# Fitting a nanobody to a VOC domain, mutation by mutation

The target is a VOC domain-containing protein, or possibly one domain of it: MVDATKAFSGFSVRDVSEAKAFYQDVLGVEVSEDHGMLTLHLGDGHGVLVYPKGPAHEPASFTVLNFPVPSVDDAVDELAAKGVSFLHYEGMTDEKGVNRRGGPLIAWFTDPSGNVLSVLEL

The binder is a nanobody, which starts as: QVQLQESGGGLVQAGGSLRLSCTTSGFTSGGPFVSWFRQAPGEEREFVGAILLMFGTTDYADSVKGRFTISRDNAKNTFYLQMNSLKTEDTAVYYCARPDSESIASGELVWGQGTQVTVSS

Backbone model:
């Protein structure tokens, strides 16, 4: 029987120092570093392990984190000003990468290792 | 290599219905959506509708709202476009597209070869 109350998720990056700068300084996530790995602290004691794989890192084929925000338009403008790369899908997203087609507003972007994340309005 | 294939096109009288299918020739799934587009001769490709996979929600171009419906076969990686109350202006080649799971970070879509829909008056 596994104890789910202390379970955590994880994903890889190419380089931990680069990832720390992105998640902590660009996204504003609370981050701690130990033994060459990061923990992203997502409130209420929930954490995500981020670990290095160097050149062996392969980005996941799905979004690894989704961030609800009060305004996708404002979040996209702020993050783009900090150099974040937003994905643009023909016919779906607008010129800055916001998808307004059905469902909540959402925009997809990458971390420096090519992992895909999102900001969305719930 | 992932390929999308549309089928179900044909000739239909105005007011009629057709159902298009979009199938994958391999199991490379991923990406946040599946979309349908159409292109009439000499026109730019235009958005018809999409389904957002995380939420299961759909959206449609104003020109087809209330007449077209996108659905998914839960048992297969197949998506449908049900087209009702067809009009002559719906005549076009219809394409499905989705992000490739191998390259979703590139922002590129994988496109099918298209299926012709011809609506006669």
């Amino acid at each position: 029987m596994v104890d789910a109350t202390k379970a955590f998720s994880g994903f890889s990056v190419r380089d931990v120092s680069e990832a720390k700068a992105f998640y902590q300084d660009v996204l504003g996530v609370e981050v701690s570093e130990d033994h060459g790995m990061l923990t992203l602290h997502l409130g209420d004691g929930h954490g995500v392990l981020v670990y290095p794989k160097g050149p062996a890192h392969e980005p996941a084929s799905f979004t690894v984190l989704n961030f609800p925000v009060p305004s996708v338009d404002d979040a996209v403008d702020e993050l783009a000003a900090k150099g974040v790369s937003f994905l643009h899908y023909e016919g779906m997203t607008d010129e800055k990468g916001v998808n307004r087609r059905g469902g909540p507003l959402i925009a997809w972007f990458t971390d420096p290792s090519g992992n895909v994340l999102s900001v969305l309005e719930l | 290599q992932v390929q999308l294939q549309e089928s179900g096109g044909g000739l239909v009288q105005a007011g009629g219905s057709l159902r298009l299918s979009c199938t994958t020739s391999g199991f490379t799934s991923g990406g946040p959506f599946v979309s349908w587009f159409r292109q009439a001769p000499g026109e730019e490709r235009e958005f018809v509708g999409a389904i957002l996979l995380m939420f299961g929600t759909t959206d449609y171009a104003d020109s087809v709202k209330g007449r077209f419906t996108i659905s998914r076969d839960n048992a297969k990686n197949t998506f449908y476009l049900q087209m009702n109350s067809l009009k002559t202006e719906d005549t076009a080649v219809y394409y499905c597209a989705r992000p490739d799971s191998e390259s979703i970070a590139s922002g590129e879509l994988v496109w099918g070869q298209g299926t012709q829909v011809t609506v006669s008056s």

The site combines strands, carrying target W108, V116 and L120, with loops around target S61, Y89 and G102. The nanobody meets it with its three binding loops (CDR1, CDR2 and CDR3) and part of its framework. Residues are numbered sequentially along each chain, not by an antibody scheme.

Every structure and every change in binding here is computed rather than measured. Each variant puts a mutation into the current lead, the best nanobody so far.

## 1. E108K in CDR3

Q: Is the E108K variant predicted to bind the target more strongly?

A: No, its predicted binding is comparable, so the starting design remains the current lead. Binder E108 has no steady target contact, and lysine only grazes target Y89. Elsewhere, binder T57 settles against target P104. Position 108 seems too peripheral for a charge reversal to matter.

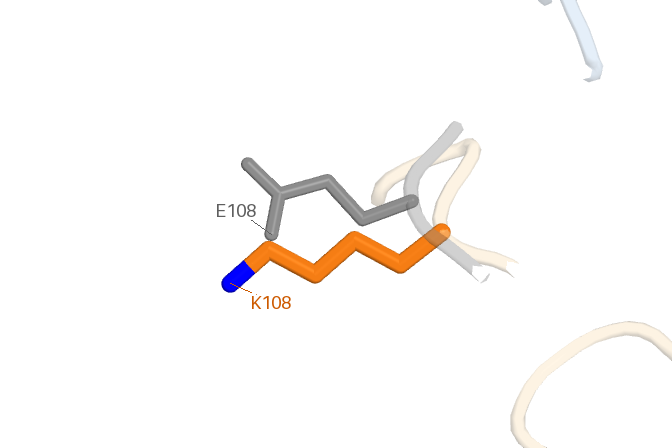
E108K, with the old side chain gray and the new one orange; target residues, blue in close-ups, are too distant to appear here. Dashes in these pictures mark polar contacts in a single prediction; the description keeps to bonds found in a majority of the models.

## 2. F33W in CDR1

Q: Does F33W hurt or help binding?

A: It is predicted to hurt badly, and is dropped. Binder F33 rests against target Y89 and M92, whereas the tryptophan variant cannot be placed reliably. That hydrophobic patch may have room for one ring but not for two fused ones.

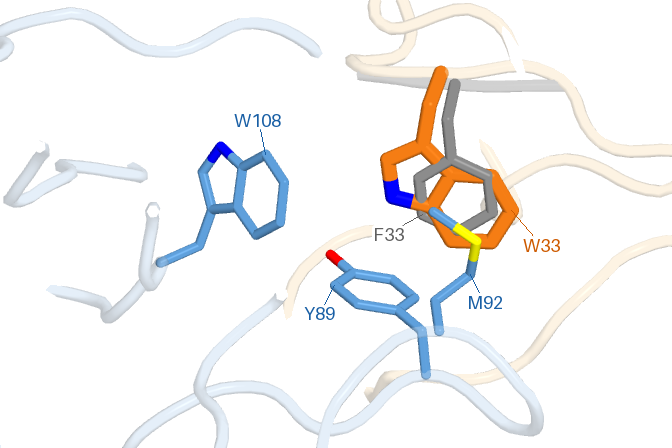
F33W beside target Y89, M92 and W108.

## 3. A50R in CDR2

Q: If the A50R variant were built, would it beat the current lead?

A: Probably not; it is expected to fall far short. Binder A50 sets its methyl group against target M92, and with arginine no convincing bound arrangement emerges. A long, charged side chain probably cannot fit this close, nonpolar contact.

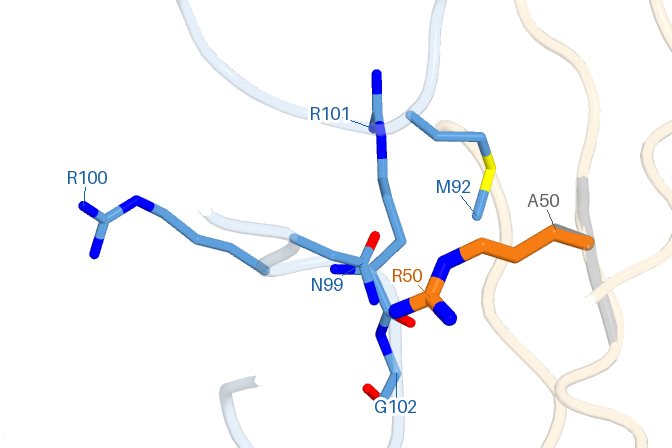
A50R laid onto the earlier design's pose, with target M92 and N99 through G102.

## 4. T57V in CDR2

Q: Is T57V predicted to strengthen binding?

A: No, predicted binding is weaker. Binder T57 only brushes target G102 and G103, while valine sits more firmly against target G103. Valine keeps threonine's shape but lacks its hydroxyl, which may be the better neighbour for the exposed backbone of a glycine loop.

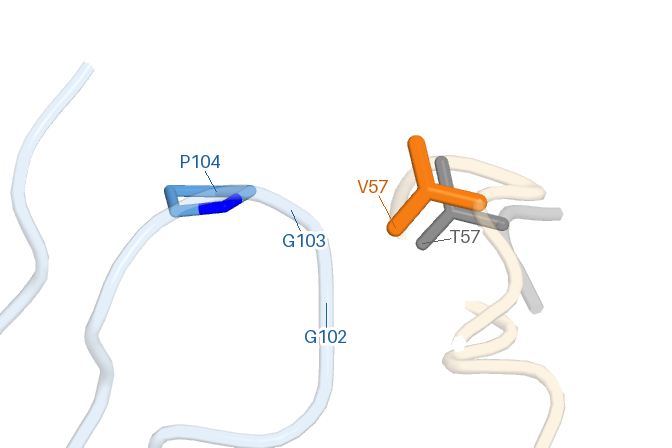
T57V next to target G102, G103 and P104.

## 5. D59R in CDR2

Q: Does D59R help or hurt?

A: It hurts predicted binding severely. Binder D59 lies against target R101 and G102 and hydrogen-bonds to the latter's backbone. The arginine variant has no dependable placement, plausibly because it brings a bulky positive group up to target R101, which is also positive.

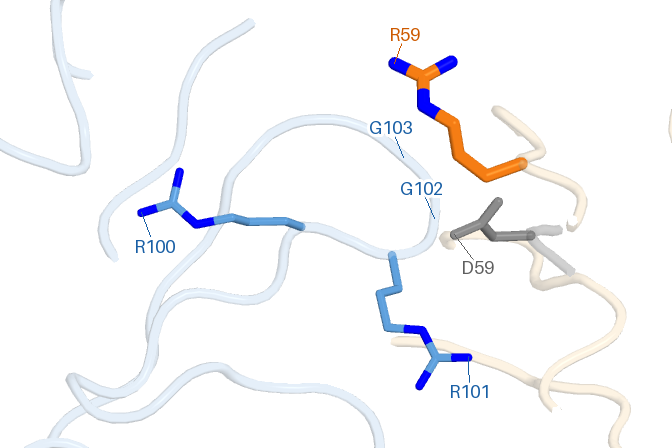
D59R with target R100 through G103.

## 6. D59K in CDR2

Q: Would a D59K variant outdo the current lead?

A: Probably not; it is predicted to fall short. The model cannot settle on how this variant sits, so nothing identifiable replaces aspartate's contacts with target R101 and G102. The penalty is smaller than with arginine, but charge repulsion is again a reasonable guess.

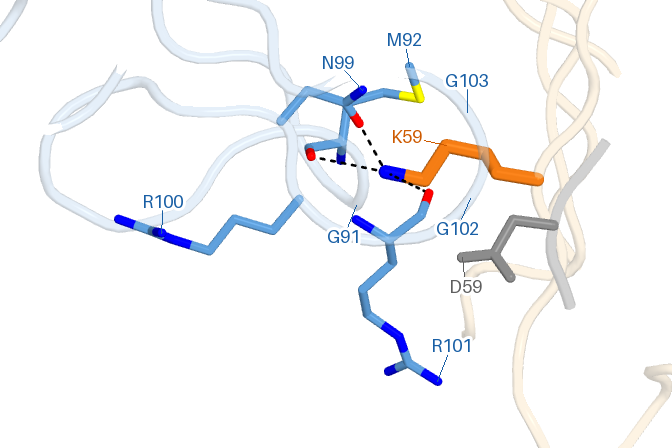
D59K among target G91, M92 and N99 through G103.

## 7. D59S in CDR2

Q: Is the D59S variant expected to bind more tightly?

A: No, it is expected to bind more weakly, so aspartate stays. Serine still touches target G102, but its hydrogen bond goes to the backbone of target R101 instead. Since a neutral residue loses as well as two positive ones, the negative charge itself probably helps.

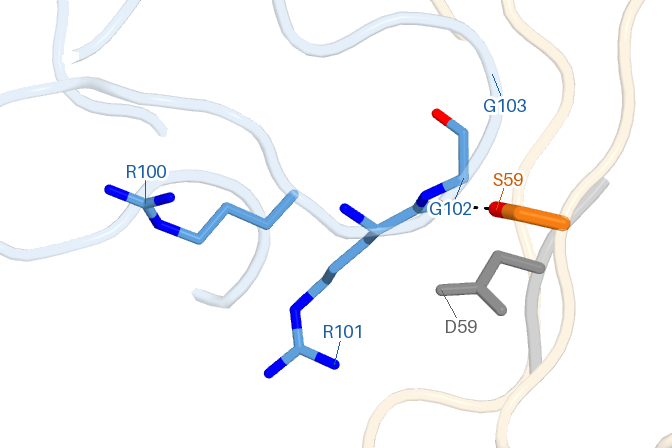
D59S alongside target R100 through G103.

## 8. P32L in CDR1

Q: Does P32L hurt or help binding?

A: It is predicted to help, and this variant becomes the current lead. Binder P32 contacts target W108, while leucine reaches both target W108 and Y89. Bridging two aromatic rings with a hydrophobic side chain seems to outweigh a contact lost between binder I104 and target F62.

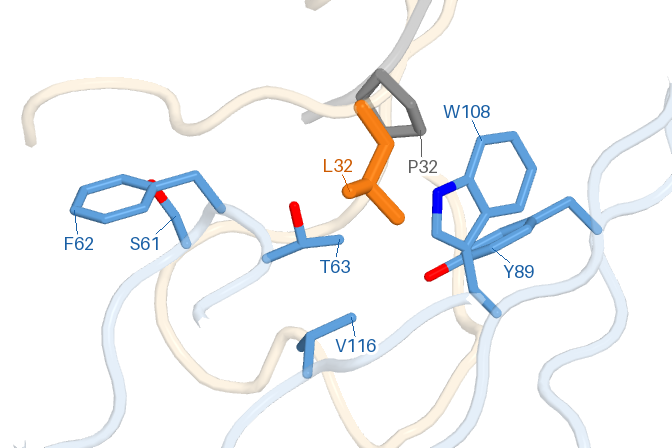
P32L with target S61, F62, T63, Y89, W108 and V116.

## 9. M54E in CDR2

Q: If built, would the M54E variant beat the current lead?

A: Most likely, yes; predicted binding improves, and M54E joins P32L in the current lead. Binder M54 merely leans on target N66, whereas glutamate hydrogen-bonds to it, a natural pairing of carboxylate and amide. The hydrogen bond to the backbone of target G102 also passes from binder D59 to binder T57, so the gain may not be purely local.

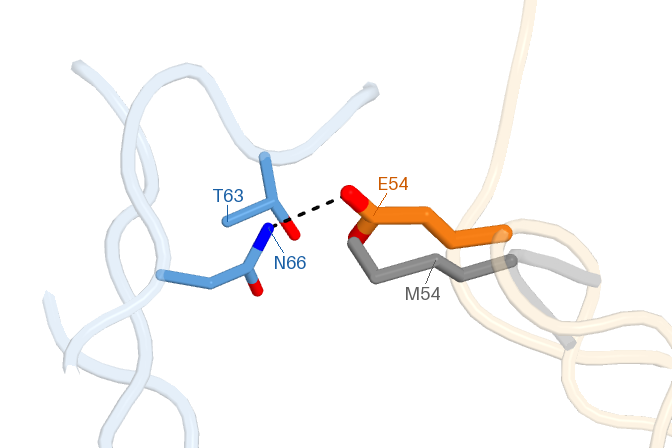
M54E near target T63 and N66.

## 10. L109G in CDR3

Q: Is the L109G variant predicted to bind more strongly?

A: No, its predicted binding is far weaker. Binder L109 presses against target Y89, but glycine only skims target Y89 and E90, and the nanobody docks differently. Losing the side chain and loosening the backbone probably removes a support for the whole arrangement.

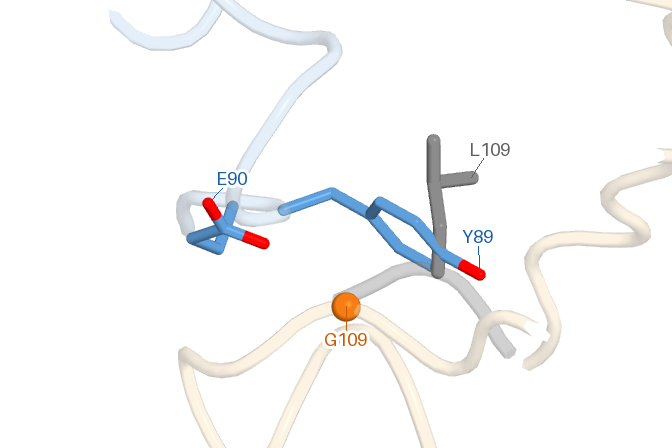
L109G with target Y89 and E90, the old binder laid onto the new pose.

## 11. E54Y in CDR2

Q: Does E54Y help or hurt?

A: It hurts greatly in the prediction. The hydrogen bond from binder E54 to target N66 gives way to glancing contacts with target F62, T63 and N66. Binder L109 gains a contact with target E90, but the bulky ring appears to be a poor substitute for a well-placed carboxylate.

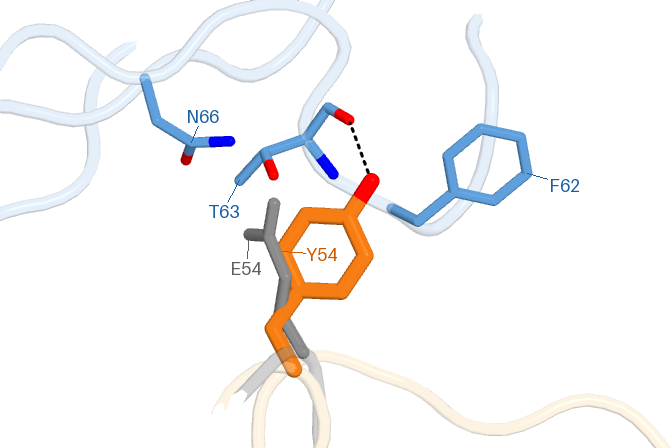
E54Y beside target F62, T63 and N66.

## 12. G107D in CDR3

Q: Would a G107D variant bind better than the current lead?

A: Probably not; they are predicted to be about even, and glycine stays. Binder G107 hardly reaches target H88 and Y89, while aspartate rests on target H88 and hydrogen-bonds to its backbone. The new contacts bring no clear benefit, perhaps because stripping water from a carboxylate has its own cost.

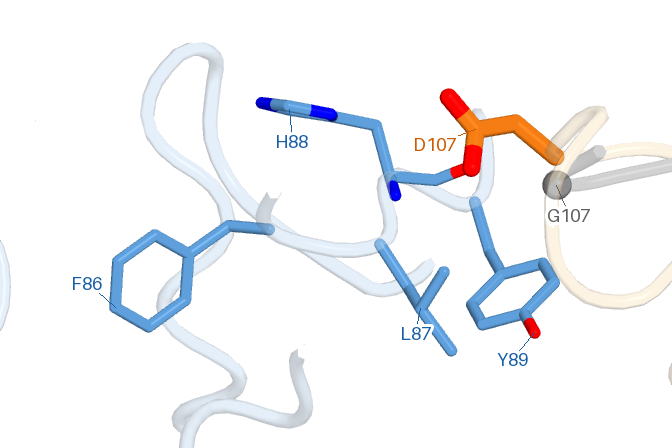
G107D with target F86 through Y89.

## 13. P99F in CDR3

Q: Is P99F expected to tighten binding?

A: No, computed binding is much weaker. Like binder P99, phenylalanine touches target Y89, and it also reaches target S61. Binder S101 now meets target S61 too, but binder F33 loses target W108. The ring may disturb neighbouring packing, or the loop may need proline's rigidity.

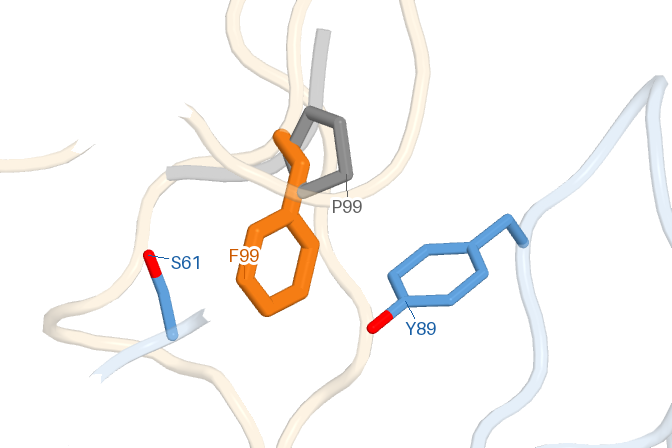
P99F with target S61 and Y89.

## 14. S29H in CDR1

Q: Does S29H hurt or help binding?

A: Neither, by the prediction, and it is not kept. Binder S29 hydrogen-bonds to target S61, and histidine keeps a bond there through its own backbone, which may explain the tie. Meanwhile, target P104 trades its contact with binder F55 for contacts with binder L52 and T57.

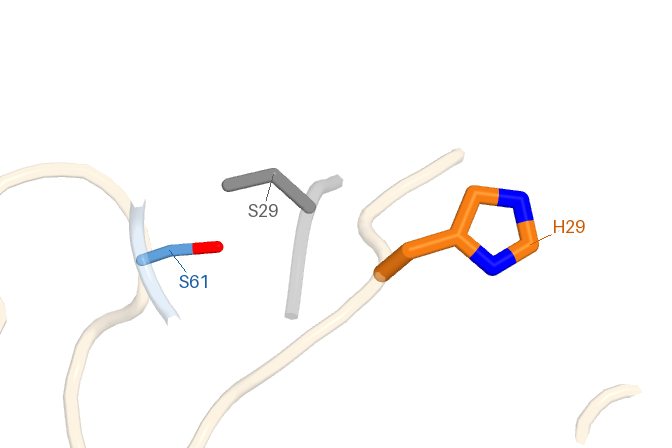
S29H next to target S61.

## 15. S29N in CDR1

Q: If the S29N variant were made, would it beat the current lead?

A: Probably not; their computed binding is about level, so serine remains. Asparagine gives up the hydrogen bond to target S61 and finds no lasting partner, while binder L52 picks up target P104. That hydrogen bond apparently contributes little.

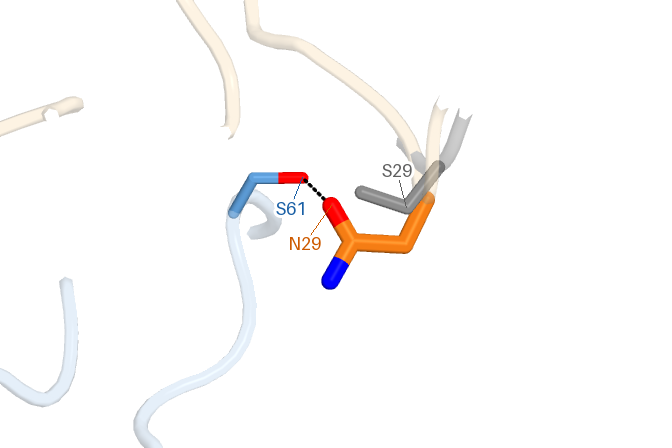
S29N near target S61.

## 16. P99W in CDR3

Q: Is the P99W variant predicted to bind more strongly?

A: No, it is predicted to bind more weakly. Tryptophan keeps proline's contact with target Y89 and adds target S61, but binder I104 loses both its contact with target S61 and its backbone hydrogen bond to target Y89. Tryptophan does less harm than the smaller phenylalanine, so size alone is no explanation. Both rings seem to gain contacts at a neighbour's expense.

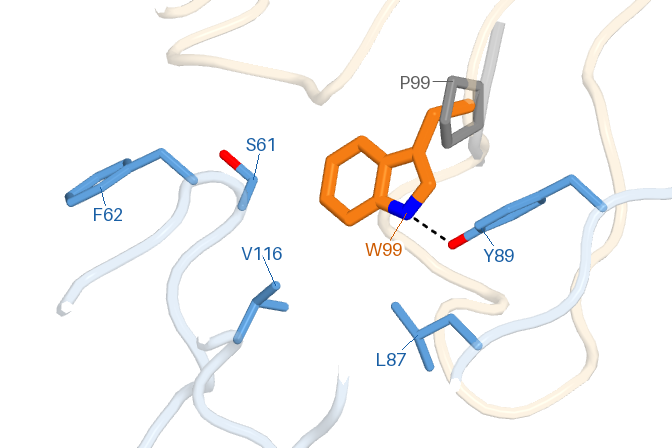
P99W among target S61, F62, L87, Y89 and V116.

## 17. E54L in CDR2

Q: Does E54L help or hurt?

A: It hurts modelled binding, and glutamate stays. Leucine touches target N66, but its side chain cannot replace the hydrogen bond, and binder F55 loses contact with target I106. With methionine, tyrosine and leucine all behind glutamate, this spot seems to reward a polar bond over hydrophobic bulk.

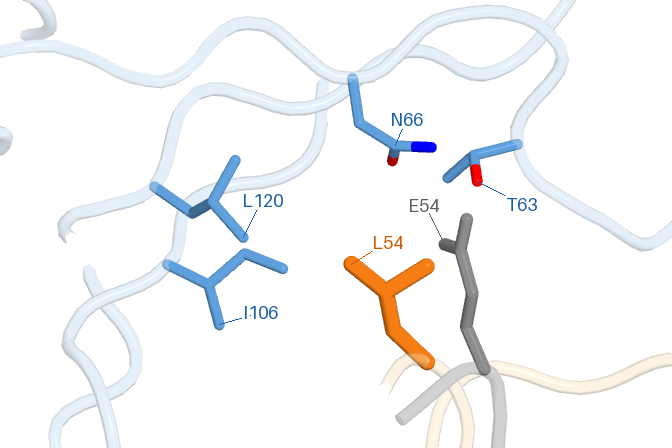
E54L with target T63, N66, I106 and L120.

## The final design

The best design carries P32L and M54E: QVQLQESGGGLVQAGGSLRLSCTTSGFTSGGLFVSWFRQAPGEEREFVGAILLEFGTTDYADSVKGRFTISRDNAKNTFYLQMNSLKTEDTAVYYCARPDSESIASGELVWGQGTQVTVSS

It is predicted to bind far better than the starting nanobody, although confidence in its modelled interface is only moderate.

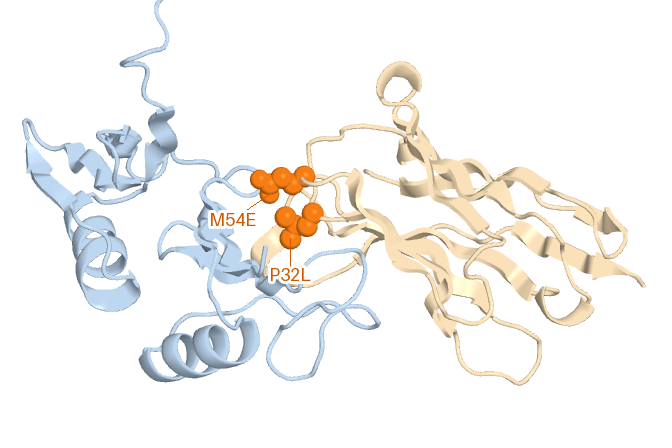
The final complex, with the target pale blue, the binder pale orange and the P32L and M54E side chains as orange spheres.

## What this target wants from a binder

The predictions favor closely fitted hydrophobic side chains around target Y89, M92 and W108. On the binder, that means leucine at 32 to span the two aromatic rings, with F33, A50, P99 and L109 completing the packing. Tryptophan at 33, arginine at 50, either aromatic tried at 99 and glycine at 109 are all best avoided.

At the polar parts of the site, the predictions favor glutamate at binder 54 to hydrogen-bond with target N66, threonine at binder 57 by the backbone of target G102, and aspartate at binder 59 beside target R101. Hydrophobic replacements at binder 54 or 57 fare worse, as does removing or reversing the charge at binder 59.

Binder F47, F55 and I104 also line the modelled interface, but their preferences are untested. Binder positions 29, 107 and 108 tolerate the mutations tried without gaining from them. Throughout, an extra contact alone is a poor guide: the predictions favor side chains that suit their partner's chemistry and leave the central packing intact.